# Interface replacements in a nanobody designed against a MerR family regulator

The starting design was a 122-residue nanobody (VHH), modelled against a mostly helical surface of a MerR family transcriptional regulator from Micrococcales. The target sequence may represent a single domain.

Target: MASSASGGRLFSISAVAELTGVGVQSLRQYEAHGLVTPSRSEGGTRLFSRRDIARLRRVRELVDVGANLASIGIILDLQDENTSLRNELRRTQ

Starting design: QVQLVESGGGLVQPGGSLRLSCAASGFTISKYRMGWYRQAPGKQRELVARFSTLIPPYYADSVKGRFTISGDNAKNTVYLQMNSLKPEDTAVYYCNARSRFSDPNDEDGLYWGQGTQVTVSS

Predicted complex (target, then binder):
């Protein structure tokens, strides 16, 4: 599966579990905690994008170091804000 | 269809106040990092304030204590309350939105408004 700019491909929850090594129940739990927001098909099936998979890998890494799910949401937002502010500083050139 | 519409700009005296609004459609603001940028004539656009659900708002040093960003999820609208306005605050103010779930290294903002002019003049 490409991680590049090729767009539009969506993955079922079982495919994501295989790709990430994260169990289906854990993936549902992450969604319930607001850590990922997959889209839904017309039939209500969860569909995950490549961006969702990349974010799930970040979540898994934080789980692996012992962060709880509530803290992971805050950590991800802080990491993203840090990156965004660093990008703003580079724009001053 | 995603859209951001700014309003509330105008002419105001130094020391005065204005409240800018950014009405969002096509997405839920609670899932986005909502921000205000400004651009004065001849200057680069600068980040003024940024708001998201889980972390405290960011403010540029030049506006801390005078400006407050806030959100109203029911109206899907973000506000910038601007108090103690100075001539240096004169600029076009732009609303910006970036998904909390997108790659932050994407250097383009996901969505921009059209801008609203703020002029502080005696």
């Amino acid at each position: 599966m490409a991680s590049s700019a090729s767009g539009g491909r969506l993955f079922s929850i079982s495919a994501v579990a295989e790709l990430t090594g994260v169990g289906v129940q854990s993936l549902r739990q992450y969604e319930a905690h607001g850590l990922v927001t997959p889209s839904r098909s017309e039939g209500g099936t969860r569909l995950f994008s490549r961006r969702d998979i990349a974010r799930l890998r970040r979540v898994r890494e934080l789980v692996d170091v012992g962060a709880n799910l509530a803290s992971i949401g805050i950590i991800l937002d802080l990491q993203d804000e840090n990156t965004s502010l660093r990008n703003e500083l580079r724009r001053t050139q | 269809q995603v859209q951001l519409v700014e309003s509330g700009g105008g002419l105001v005296q130094p020391g005065g106040s204005l409240r800018l609004s950014c009405a969002a459609s096509g997405f839920t603001i609670s899932k986005y990092r909502m921000g205000w940028y400004r651009q004065a004539p001849g200057k680069q656009r600068e980040l003024v304030a940024r708001f998201s659900t889980l972390i405290p708002p960011y403010y540029a040093d030049s506006v801390k204590g005078r400006f407050t960003i806030s959100g109203d999820n029911a109206k899907n609208t973000v506000y910038l309350q601007m108090n103690s306005l100075k001539p240096e605050d004169t600029a076009v103010y732009y609303c910006n939105a970036r998904s909390r779930f997108s790659d932050p290294n994407d250097e383009d903002g996901l969505y921009w408004g059209q801008g609203t002019q703020v002029t502080v003049s005696s």

Residues are numbered sequentially along each chain, without an antibody numbering scheme. All structures, and all gains and losses described here, are computational estimates rather than measurements.

The binder lay along an acidic helix of the target. Binder R33 (CDR1) and R50 (CDR2) formed salt bridges with target E81, and binder R100 (CDR3) formed one with target D77. In CDR2, L54, I55 and Y58 packed along the helix between target G73 and L85, while the binder's framework reached target E88 and R91. In CDR3, F101 rested against target T37 and R55, P104 lay on target D80 and T83, and D106 paired with target R51.

Each step was compared with the parent, meaning the best design up to that point.

## Step 1: R50H

Applied to the starting design, R50H was predicted to disfavor binding strongly. Binder R50 had packed against target E81 and formed a salt bridge with it, whereas the variant could not be placed reliably. Histidine is shorter and mostly uncharged, so it probably could not sustain that pairing.

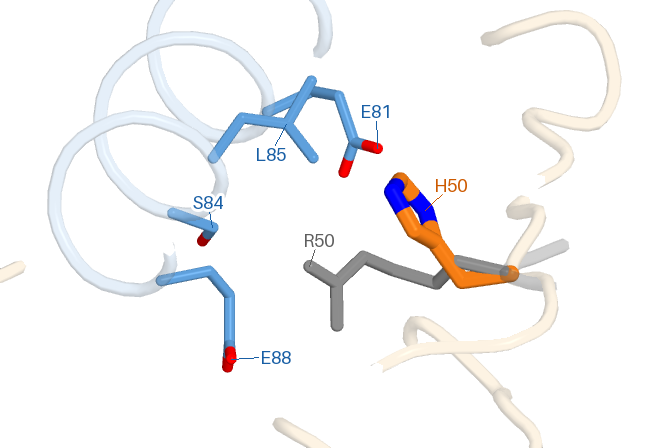
R50H laid onto the earlier pose near target E81, S84, L85 and E88, with the old side chain in gray, the new one in orange and target residues in blue. Only one of the repeated predictions is pictured each time, with dashes for its possible hydrogen bonds; the description keeps to bonds found in a majority of the models.

## Step 2: R100Y

Following R100Y, the binder was expected to bind much less tightly than the parent. Binder R100 had made a salt bridge with target D77 and a backbone hydrogen bond to target R55. No dependable pose emerged with tyrosine, plausibly because a neutral ring cannot balance the aspartate's charge.

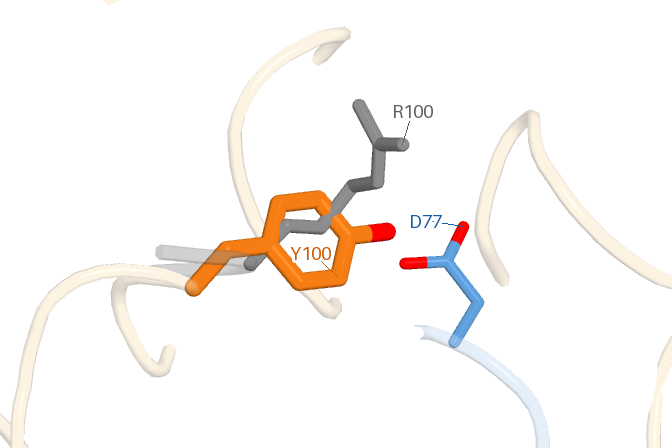
R100Y superimposed on the earlier pose, beside target D77.

## Step 3: D108Y+G109D+L110N

With D108Y+G109D+L110N in CDR3, predicted binding rose relative to the parent. None of the original residues had touched the target consistently. The new Y108 packed against target R51, while binder D109 and N110 made no lasting contact. An aromatic ring suits the flat end of an arginine and may explain the gain, although no replacement was tested alone. This variant became the parent.

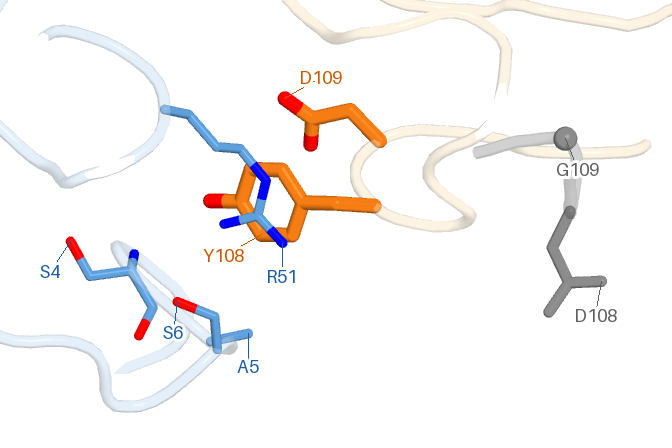
D108Y and G109D near target S4, A5, S6 and R51, with the old binder laid onto the new pose.

## Step 4: I55V+D106L

Applied to the new parent, I55V+D106L heavily disfavored binding in the prediction. Binder I55 had packed against target D77, L78 and E81, and binder D106 had paired with target R51. The variant's placement was uncertain. Valine offers less packing surface and leucine cannot form a salt bridge, so either could have been responsible.

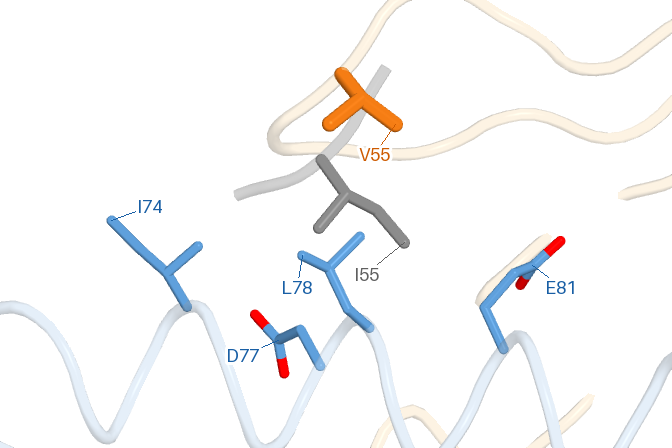
I55V with target I74, D77, L78 and E81.

## Step 5: K31N+D109G

After K31N+D109G, the binder was predicted to bind more tightly than the parent. In CDR1, K31 had only grazed target T37, and N31 made no persistent contact. Binder position 109 returned to its original glycine and still lay outside the interface. The contacts did not explain the gain. Both replacements were carried forward.

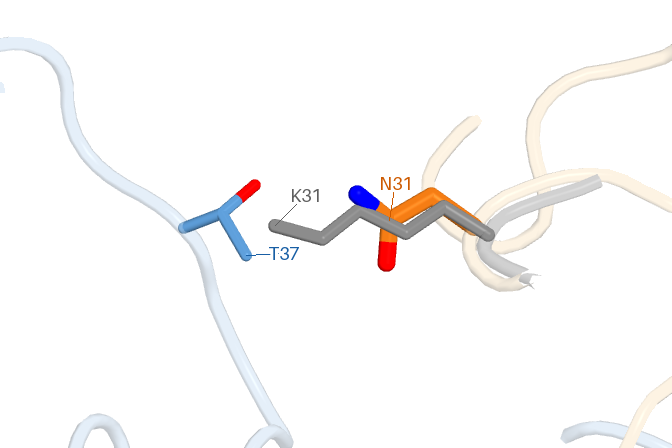
K31N beside target T37.

## Step 6: R50S+S102W+P104H

R50S+S102W+P104H sent computed binding sharply down, and no clear pose was found. In the parent, binder R50 had paired with target E81, binder S102 had brushed target R51 and D80, and binder P104 had packed on target D80 and T83. Lost charge, added bulk and removal of a loop-stiffening proline were all possible causes.

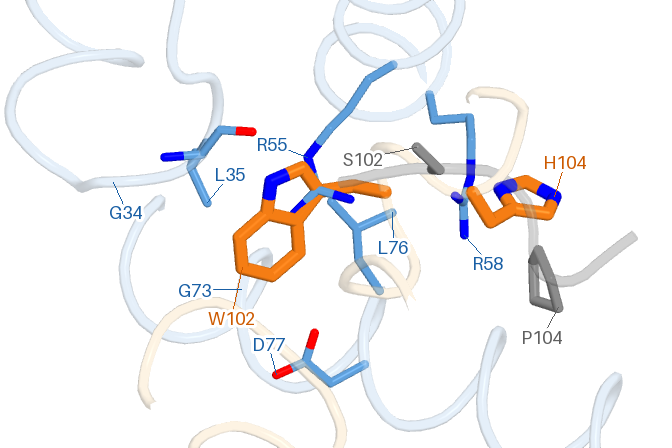
P104H and S102W overlaid on the earlier pose, with target G34, L35, R55, R58, G73, L76 and D77.

## Step 7: L54T

Applied to the parent, L54T was predicted to disfavor binding. Binder L54 had packed across target G73, I74 and D77, whereas threonine made only a hydrogen bond to D77. That bond apparently did not compensate for losing leucine's close nonpolar fit.

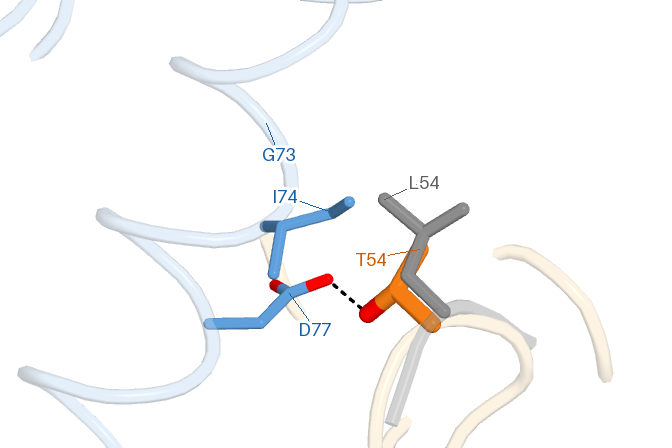
L54T against target G73, I74 and D77.

## Step 8: R50Y+L54R+D106H

Following R50Y+L54R+D106H, much weaker binding was expected, and the binder had no well-defined position. The replacements removed the side chains that had paired with target E81 and R51, and put a charge where leucine had covered target G73 and I74. Their effects could not be separated.

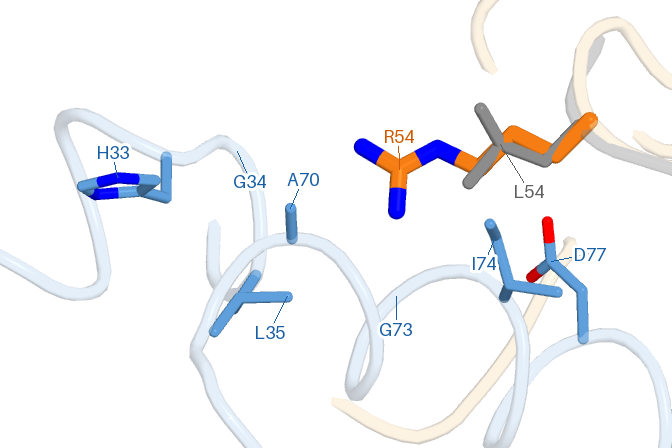
L54R laid onto the earlier pose, among target H33, G34, L35, A70, G73, I74 and D77.

## Step 9: R33Q+R50I+Y108F

With R33Q+R50I+Y108F, modelled binding fell far below that of the parent. Binder R33 and R50 had both paired with target E81, R33 had also hydrogen-bonded to target S84, and binder Y108 had packed on target R51. The variant could not be positioned with confidence. Leaving E81 without either arginine seemed a likelier cause than losing the tyrosine hydroxyl, though neither was isolated here.

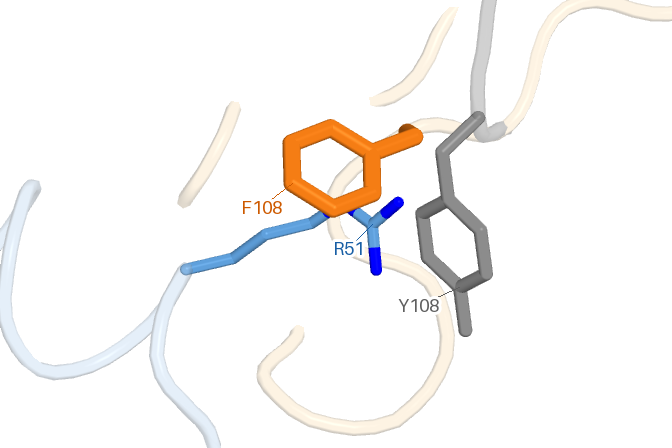
Y108F superimposed on the earlier pose, next to target R51.

## Step 10: S52K

Introduced into CDR2, S52K was predicted to disfavor binding severely. Binder S52 had made only marginal contact with target D77, and the lysine variant gave no trustworthy pose. A positive charge might seem suited to this acidic helix, but there may have been too little room for a long side chain.

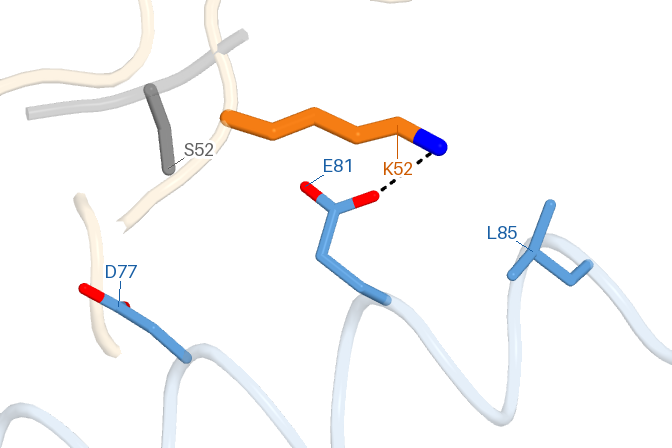
S52K with target D77, E81 and L85.

## Step 11: S102T

Following S102T, the binder was expected to bind more tightly than the parent. Like the serine before it, binder T102 only lightly touched target R51 and D80, so the contacts offered no explanation. The branched side chain may have steadied CDR3. This variant became the parent.

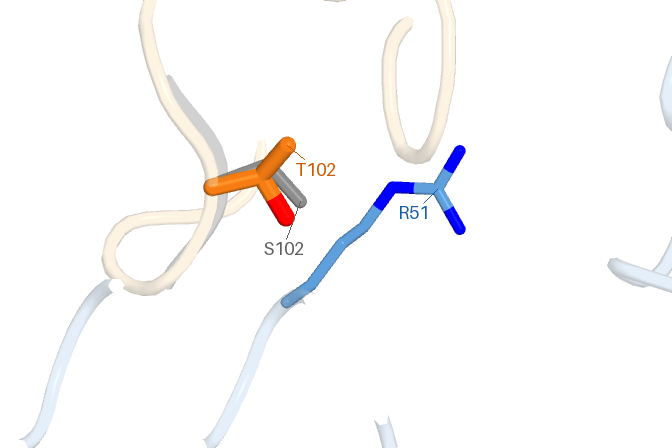
S102T near target R51.

## Step 12: Y58E+Y111V

Y58E+Y111V lowered predicted binding steeply and left the pose unresolved. Binder Y58 had packed on target L85, while binder Y111 had made no regular contact. Glutamate would be a poor partner for leucine and would add negative charge beside an acidic helix, but an indirect effect of Y111V could not be excluded.

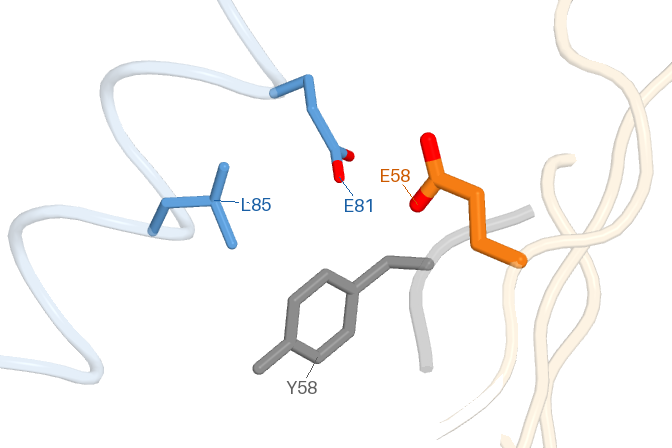
Y58E with target E81 and L85.

## Step 13: L54Y

Applied to the parent, L54Y disfavored binding in the model. Tyrosine packed on the same target residues as leucine, G73, I74 and D77, so no lost contact accounted for the decline. Together with L54T, this suggested that the patch suited leucine's size and shape better than either a small polar group or a large ring.

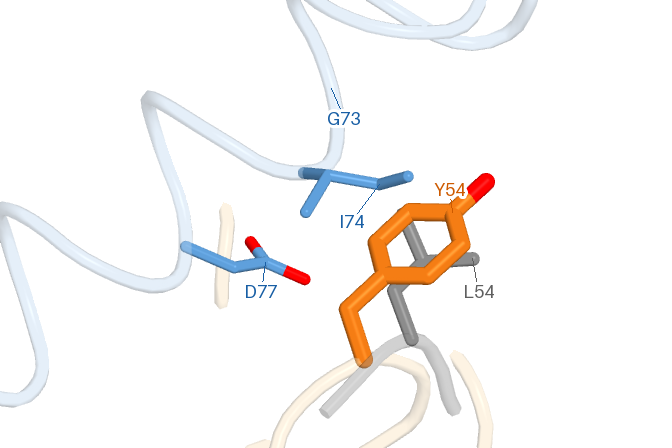
L54Y against target G73, I74 and D77.

## Step 14: R33Q

After R33Q alone, the binder was predicted to bind far less tightly, and its placement was unreliable. Binder R33 had packed on target D80, paired with E81 and hydrogen-bonded to S84. Glutamine can form hydrogen bonds but is shorter and neutral, which implied that arginine's reach, charge or both were needed even with binder R50 present.

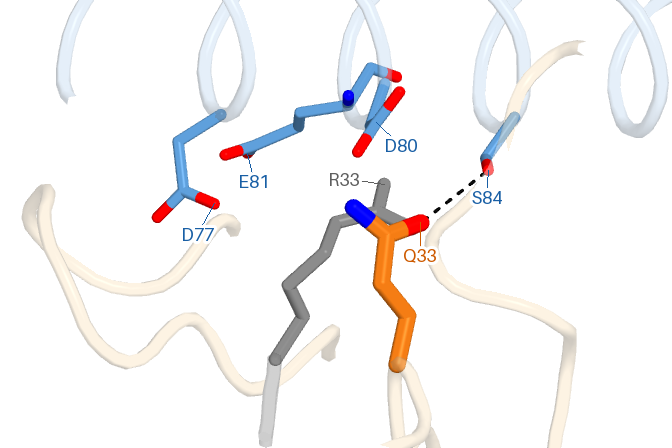
R33Q with target D77, D80, E81 and S84.

## Step 15: F101Y+Y108D

With F101Y+Y108D, computed binding dropped greatly and no convincing pose remained. Binder F101 had packed against target L35, V36, T37 and R55, and binder Y108 against target R51. The added hydroxyl may have fitted poorly, and the return to aspartate removed the ring beside R51. Either or both could have contributed.

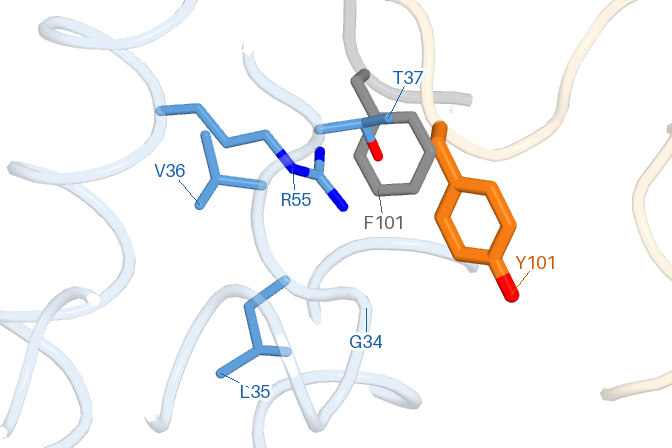
F101Y with target G34, L35, V36, T37 and R55.

## Step 16: R33L+L54G+F101V

Applied together, R33L+L54G+F101V were predicted to disfavor binding strongly, and the variant's orientation was undetermined. The binder lost an arginine partner for target E81, the side chain covering target G73 and I74, and the ring lying against the target's L35 to T37 loop. The decline could not be assigned to any one loss.

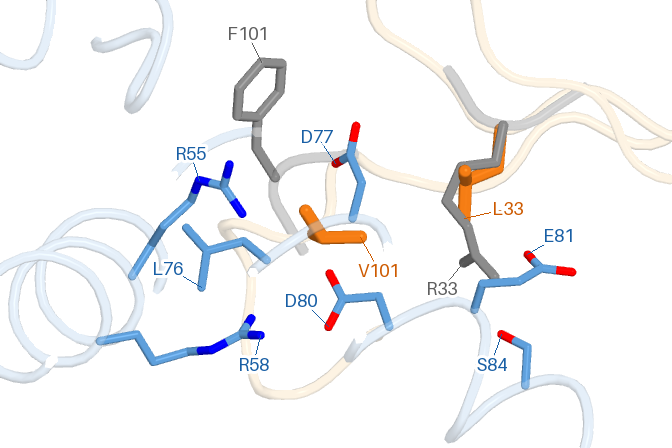
F101V and R33L overlaid on the earlier pose, with target R55, R58, L76, D77, D80, E81 and S84.

## Step 17: R33K+L54Q+R100Q

Following R33K+L54Q+R100Q, the binder was expected to bind much less tightly, with no secure pose. Lysine kept the charge facing target E81 but lacked arginine's broad hydrogen-bonding group. The glutamines replaced nonpolar packing on target G73 and I74 and the charge paired with target D77. Whether lysine alone would have been tolerated remained unknown.

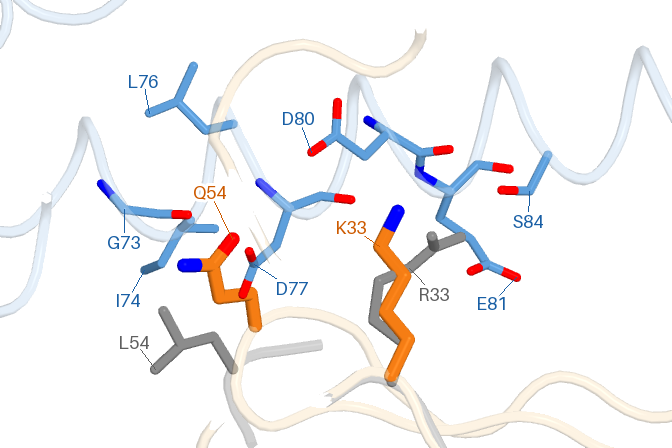
R33K and L54Q laid onto the earlier pose, with target G73, I74, L76, D77, D80, E81 and S84.

## Final design

The best design came from step 11 and differed from the start by K31N+S102T+D108Y+L110N.

Final design: QVQLVESGGGLVQPGGSLRLSCAASGFTISNYRMGWYRQAPGKQRELVARFSTLIPPYYADSVKGRFTISGDNAKNTVYLQMNSLKPEDTAVYYCNARSRFTDPNDEYGNYWGQGTQVTVSS

Its predicted binding was far better than that of the starting design, although the modelled interface was only moderately confident. It retained the original salt bridges, and added packing of binder Y108 on target R51 and a hydrogen bond from binder N105 to target N87.

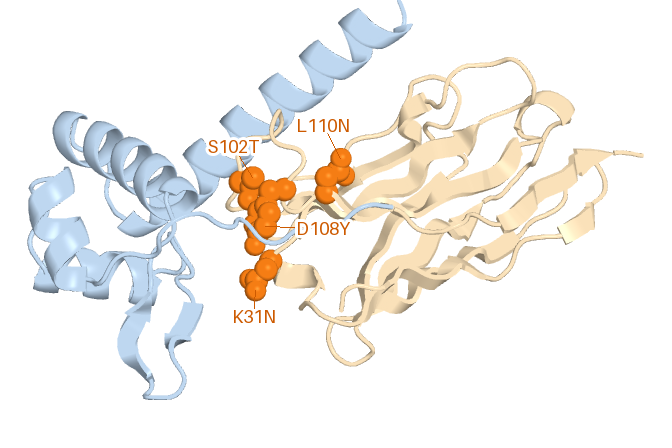
The final complex, with the target in pale blue, the binder in pale orange and side chains that differ from the start as orange spheres.

## What the predictions favored

The predictions favored arginines at binder positions 33, 50 and 100, facing target E81 and D77. A single replacement at each caused a large predicted loss. They also favored leucine at binder position 54, over target G73 and I74, and a small side chain at binder position 52.

The evidence for other binder positions came only from combined replacements. It pointed to nonpolar or aromatic packing by I55, Y58, F101 and P104, and to an acid at 106 and a ring at 108 beside target R51. The binder's framework residues Y37 and L47 contacted target E88 but were never varied.

The changes to avoid were neutralizing the three arginines, placing lysine at 52, and exchanging L54 for a smaller polar or larger aromatic residue. The predicted gains all came from binder positions that had made little or no contact, with the charged and nonpolar core of the interface left intact.